Side-chain swaps in a nanobody directed at a DUF2203 domain protein

A helical arginine marks this site on a DUF2203 domain-containing protein from Chloroflexota, placing a positive charge beside a largely nonpolar surface. The binder is a 124-residue nanobody, numbered sequentially along its chain. Binding has not been measured, and all structures and effects described here are computed.

Target: MTRFYGIDEANEALPDVERILLDLRDQRAELIRLRDAVLAASRGSGSNGSAEQDAPPGDPDAEAPTTGDPDARNPEAAAARRLMRLRMQGLIDQMQAGVTRLVERDVTLREIEAGLIDFPALASGRQIWLCWRLGESDIEWWHELDEGFAGRRRLTDLT

Starting binder: QVQLVESGGGLVQPGGSLRLSCAASGFPIIAYAMGWFRQDPGKEREFVAALDGWLSDTAYADSVKGRFTISRDNAKNTLYLQMNNPKPEDTAVYYCARWRSLGGLLRPDDYAYWGQGTQVTVSS

The two are predicted to dock like this:
């Protein structure tokens, strides 16, 4: 059952929600850095001319070991890649926990980088969204269910 | 409660186009990896395409690269598969799936939620 927020309730939730959103944004940024580092290490490995020229499968897990395993030939590089992949998995687990905390509060995440969320609320006999983004103070914006951030209006216009 | 509902399947001519939709509820799709799979009767499900909302990455099976496009609409919480130039071998039931999100890797055994599927039939 979806809970609905009053403006005061939404404002009381903001400190916890803001911390979750800041963590998600930082975790995503770190995840991207780690992915890029893994990809760069993989390309450096492929330049030695050692005949592992098979294209990766179309699977997003593109670095699956193959016959003639390069990990066996360079154990330090293989260990470094394993560590980076473990760190990536840990970040993904943390991000999942953060998303779960928002869902449990009935807070809808719209954009991770901008930290954009909506709180479900009732006004004038209908459901609306109270809209908030990282960097804003208290709740000041709302929009209709079928509108998004671009259509949001100030609370003083709510009838 | 997590729910995935596919739609948009049907009969299409070779070389035509069709767009599949997956309406998601109970979670924000921007925060998850999601994808499309397909299944012929009596066979295992086959990966088709995936979209990672966290990394803004896409992946495609070799058999559909250049013909199919995965996309999403965050405001509608909906995932799409645009099927251009379909071939008779693309005939299958197409399923929408959400990953459990372990590791951020796209593997068949990491899928936690599935839709009921939508039939696509490419004639002749």
């Amino acid at each position: 059952m979806t809970r609905f927020y009053g403006i005061d309730e939404a404002n009381e939730a903001l400190p916890d929600v803001e911390r979750i959103l800041l963590d998600l944004r930082d975790q995503r940024a770190e995840l991207i850095r780690l992915r890029d580092a893994v990809l760069a290490a993989s390309r450096g490995s492929g330049s030695n001319g050692s005949a592992e020229q098979d294209a990766p499968p179309g699977d997003p897990d593109a670095e699956a070991p193959t016959t003639g395993d390069p990990d066996a030939r360079n154990p330090e590089a293989a260990a470094a890649r394993r560590l980076m992949r473990l760190r990536m998995q840990g970040l993904i687990d943390q991000m999942q926990a953060g998303v779960t905390r928002l869902v449990e509060r009935d807070v809808t995440l719209r954009e991770i980088e901008a930290g954009l969320i909506d709180f479900p609320a009732l006004a004038s006999g209908r459901q609306i969204w109270l809209c908030w983004r990282l960097g804003e103070s208290d709740i000041e914006w709302w929009h209709e269910l079928d509108e998004g951030f671009a259509g949001r209006r100030r609370l003083t216009d709510l009838t | 409660q997590v729910q995935l509902v596919e739609s948009g399947g049907g009969l299409v001519q070779p070389g035509g186009s069709l767009r599949l939709s997956c309406a998601a509820s109970g979670f924000p799709i921007i925060a998850y990896a999601m994808g499309w799979f397909r299944q012929d009767p009596g066979k295992e499900r086959e990966f088709v395409a995936a979209l990672d909302g966290w990394l803004s990455d896409t992946a495609y099976a070799d058999s559909v690269k250049g013909r199919f496009t995965i996309s999403r609409d965050n405001a509608k919480n909906t995932l799409y598969l645009q099927m251009n130039n379909p071939k008779p071998e693309d005939t299958a039931v197409y399923y929408c799936a959400r990953w459990r999100s372990l590791g951020g890797l796209l593997r068949p055994d990491d899928y936690a939620y599935w839709g009921q599927g939508t039939q696509v039939t490419v004639s002749s």

That arginine, the target's Arg35, forms a salt bridge with binder Asp57 in CDR2. In the same loop, Leu55 rests on target Leu31 and Ile32, and Trp54 on target Ile92, Met95, Gln96 and Ile112. From CDR1, Pro28 and Ala31 meet target Val99, while Ile30 lies along target Leu109, Arg110 and Glu111. Each mutant is built on and compared with the reference, the best design so far, initially the starting binder.

Introducing L55Q into the binder decreases its predicted affinity. Leu55 lies against target Leu31 and Ile32 and shares a backbone hydrogen bond with target Arg35, whereas the mutant has no reliable pose. Glutamine is of similar size but polar, and probably suits these aliphatic neighbours poorly.

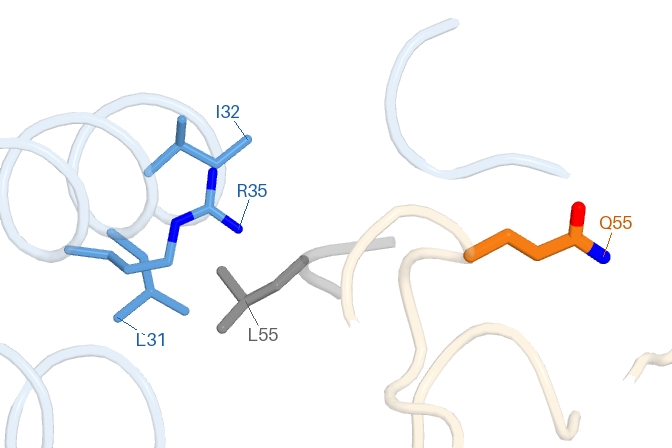
L55Q laid onto the starting pose near target Leu31, Ile32 and Arg35, with the old side chain gray, the new one orange and target residues blue. Each close-up shows one of several predicted models, with close polar atoms joined by dashes; the discussion ignores those that don't recur across predictions.

Y32A, L55Y, D57L and G103S together are expected to weaken binding. In the reference, binder Tyr32 and Gly103 only graze target Val99 and Ile92, respectively. The mutant cannot be placed with confidence. Replacing Leu55 with a bulkier ring and removing the charge that pairs with target Arg35 are both plausible causes, but cannot be separated from the other swaps.

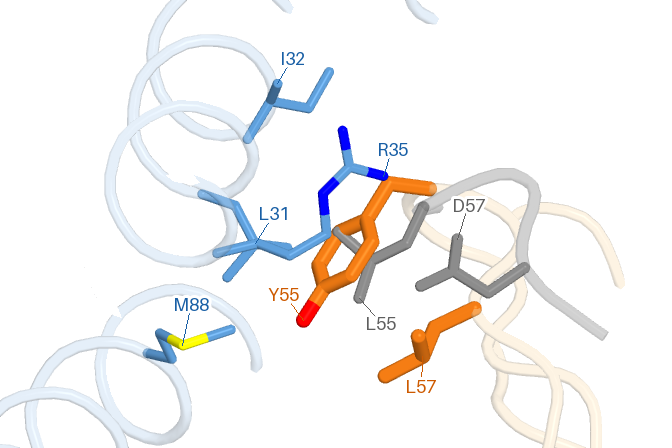
L55Y and D57L near target Leu31, Ile32, Arg35 and Met88.

The thing to know about I30L, L55G, L102I and R107Q is that they jointly weaken the modelled interaction. No dependable pose emerges. Glycine leaves no side chain to cover target Leu31 and Ile32, and leucine at position 30 changes the branching presented to target Leu109. These seem likelier causes than the CDR3 swaps, whose positions have no stable contact in the reference.

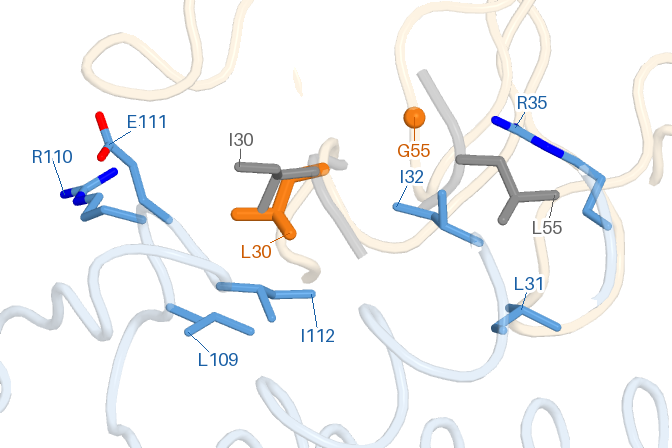
I30L and L55G with target Leu31, Ile32, Arg35 and Leu109 to Ile112.

As a result of W54F, a large amount of predicted affinity is gained. Phenylalanine keeps the backbone hydrogen bond with target Arg28 and the packing on Ile92, Met95, Gln96 and Ile112, and also reaches target Val99. Binder Leu102 now meets target Gln89 as well. The smaller, wholly nonpolar ring seems to seat better than the indole among these mostly hydrophobic residues. This mutant becomes the reference.

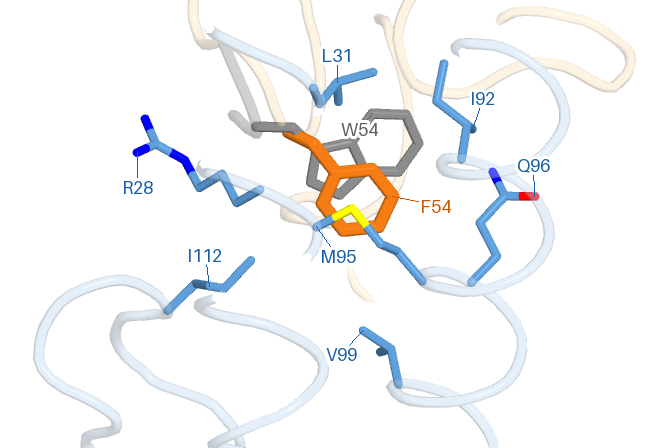
W54F among target Arg28, Ile92, Met95, Gln96, Val99 and Ile112.

Introducing I30N, Y32R, L55Q and G103D sharply decreases predicted affinity. In the reference, binder Ile30 contacts target Leu109 and Ile112, Tyr32 leans on target Gln96, and Leu55 covers target Leu31, Ile32 and Arg35. The mutant's placement is uncertain. Polar amides at positions 30 and 55 probably strip away nonpolar packing, although only L55Q has been examined alone.

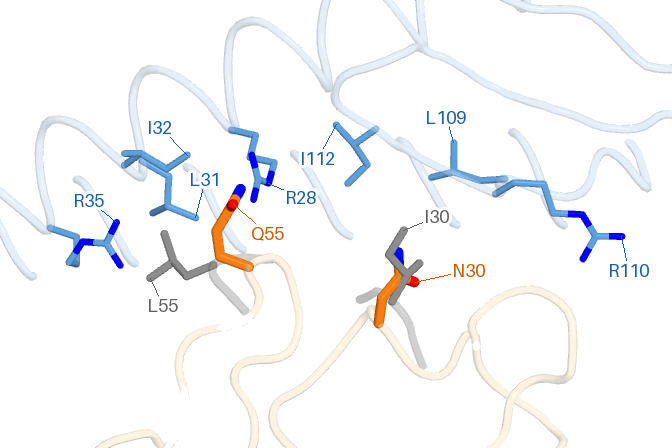
L55Q and I30N laid onto the reference pose near target Leu31, Ile32, Arg35, Leu109 and Ile112.

G104H is expected to leave binding about as it is. The pose shifts, but neither glycine nor histidine holds a contact from this CDR3 position, so the added ring apparently has nothing to engage. The reference stays.

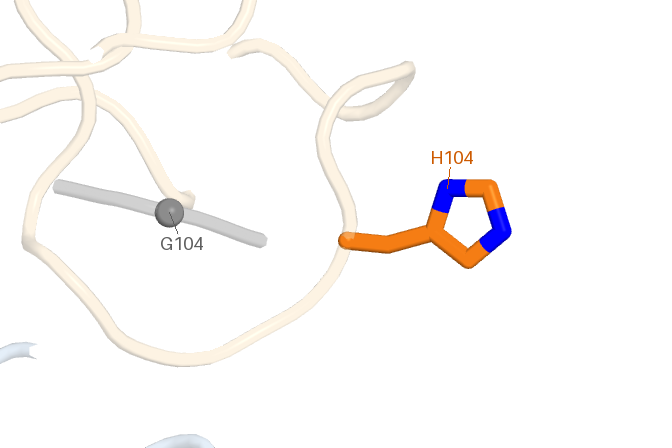
G104H, with the old binder laid onto the new pose and no target residue close enough to draw.

The pair P28K and I29V strengthens the modelled interaction. Lys28 lies on target Val99 and Val103 as proline did, presumably through its aliphatic stem, and position 29 stays out of contact. The pose moves, and framework Asn74 of the binder comes to rest on target Arg110. A resettling of CDR1 could explain the gain, though neither swap is isolated. Both are carried forward.

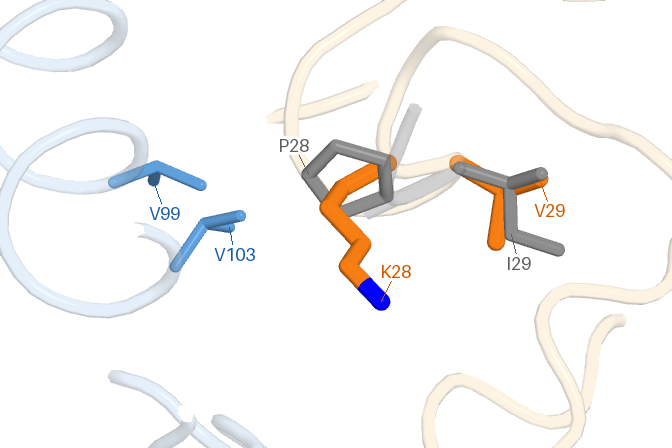
P28K and I29V beside target Val99 and Val103.

With W99L, G104R, L105Y and D109E, all in CDR3, predicted affinity is gained. None of these positions had a lasting contact. Now, in a shifted pose, Arg104 lies against target Asp61 and hydrogen bonds to its backbone, Tyr105 rests on target Pro56 and Asp59, and binder Asp57 touches target Pro57. Leu99 and Glu109 remain off the target. Arginine suits an acidic loop and aromatic rings pack well on proline, but the credit belongs to the set, which enters the reference.

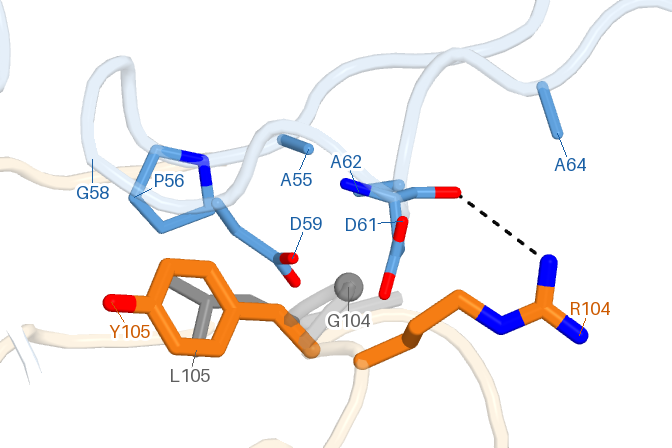
L105Y and G104R beside the target loop that includes Pro56, Asp59 and Asp61.

Introducing Y32W, A50L, F54Y and L55Y greatly decreases predicted affinity. No trustworthy pose remains. Each swap enlarges a side chain, including Tyr32 against target Gln96 and Ala50, which had no firm contact. Position 54 gains a hydroxyl in largely nonpolar surroundings, and position 55 a ring against target Leu31 and Ile32. Crowding is a reasonable guess, with no single swap to blame.

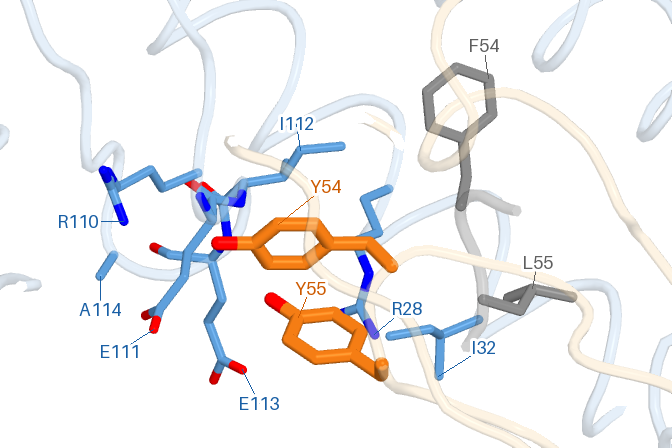
F54Y and L55Y laid onto the reference pose near target Arg28, Ile32 and Arg110 to Ala114.

L106Q is expected to leave binding essentially as is. Binder Leu106 touches target Gln53 and glutamine does not, suggesting that this loop contact contributes little. The swap is not retained.

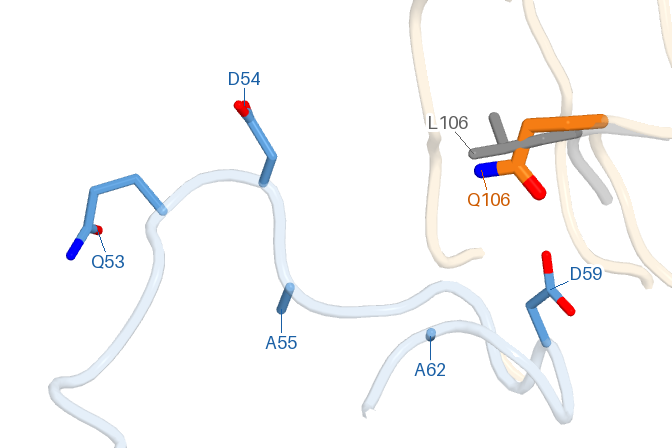
L106Q near target Gln53, Asp54, Ala55, Asp59 and Ala62.

R104V and L106S together leave the modelled interaction much the same. The shorter side chains give up target Asp61 and Gln53, and binder Leu102 loses a backbone hydrogen bond with target Gln89. These contacts appear dispensable, and the reference stands.

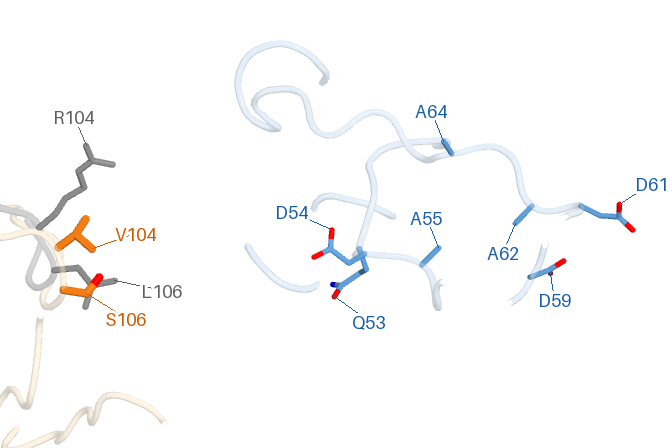
R104V and L106S near target Gln53, Asp59, Asp61 and Ala62.

As a result of L106V, predicted affinity is neither clearly gained nor lost. Valine no longer reaches target Gln53, while the packing of binder Asp57 on target Pro57 and of Arg104 on target Asp61 also lapses. The target loop, rich in proline, glycine and aspartate, may be too mobile for such contacts to count for much. The reference keeps leucine.

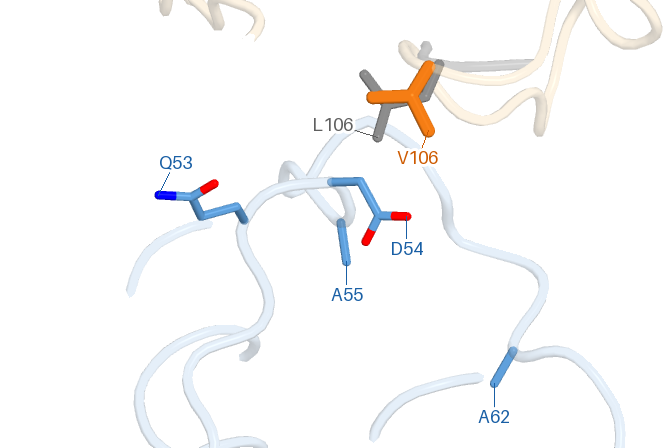
L106V near target Gln53, Asp54, Ala55 and Ala62.

Introducing Y105A leaves predicted affinity about unchanged. Removing the ring ends its contact with target Pro56 and Asp59. The pose shifts, and packing on target Pro57 and Asp61 goes too. Tyr105 is retained, but seems unnecessary for the earlier CDR3 gain.

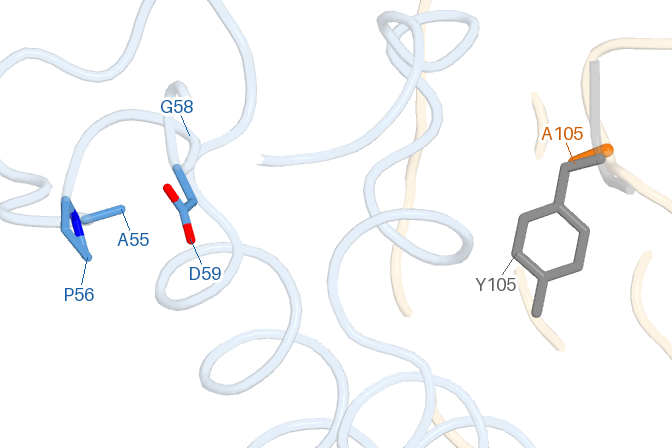
Y105A beside target Ala55, Pro56, Gly58 and Asp59.

Y105V is expected to make little difference to binding. Valine, like alanine, fails to hold target Pro56 and Asp59, again implying that the ring's packing is peripheral. The reference is unaltered.

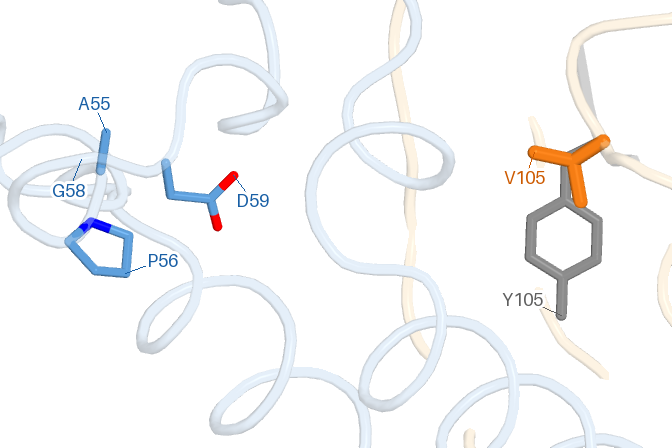
Y105V beside target Ala55, Pro56, Gly58 and Asp59.

The thing to know about R104H is that it leaves the modelled interaction largely alone. Histidine trades target Asp61 for Ala62 as the pose shifts. Binder Ala50 and Asp52 take over from Asp57 on target Pro57, Asp52 hydrogen bonds to the backbone of target Gly58, and Leu102 loses its hydrogen bond with target Gln89. The loop seems to accept several arrangements equally, and the swap is not adopted.

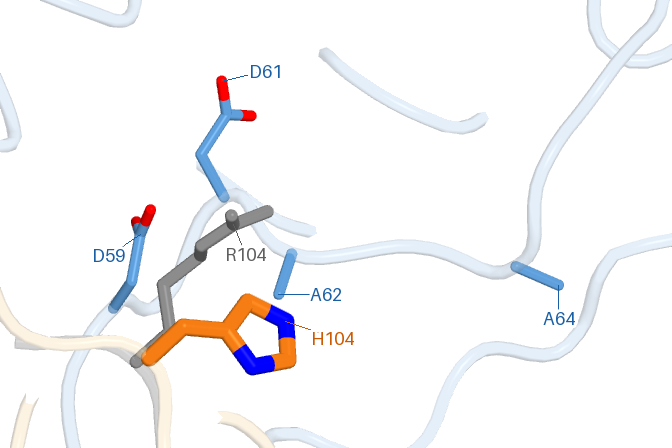
R104H near target Asp59, Asp61, Ala62 and Ala64.

The best design overall carries P28K, I29V, W54F, W99L, G104R, L105Y and D109E. Its interface is confidently modelled, and it is predicted to bind far better than the starting binder.

Final binder: QVQLVESGGGLVQPGGSLRLSCAASGFKVIAYAMGWFRQDPGKEREFVAALDGFLSDTAYADSVKGRFTISRDNAKNTLYLQMNNPKPEDTAVYYCARLRSLGRYLRPEDYAYWGQGTQVTVSS

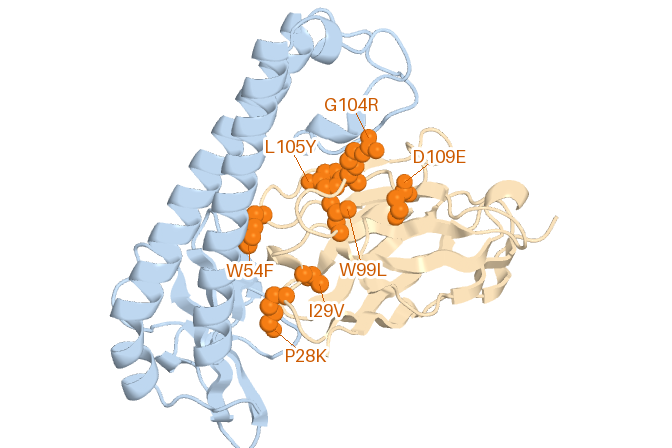
The final complex, with the target pale blue, the binder pale orange and side chains that differ from the start as orange spheres.

The predictions favor an interface carried by CDR2, with support from CDR1. Binder position 54 prefers phenylalanine to tryptophan against target Ile92, Met95, Gln96, Val99 and Ile112. Position 55 favors leucine on target Leu31 and Ile32: every mutant with glutamine, glycine or tyrosine there fares worse, though only glutamine is tested alone. Asp57 opposite target Arg35, Ile30 on target Leu109 and Ile112, and Tyr32 on target Gln96 look worth keeping, on the weaker evidence of combined swaps. Lys28 with Val29 is favored as a pair, as is the CDR3 set, although positions 104 to 106 tolerate varied side chains and their loop contacts do not account for its gain. The changes to avoid are those that bring polarity, excess bulk or a gap to the nonpolar contacts around positions 54 and 55.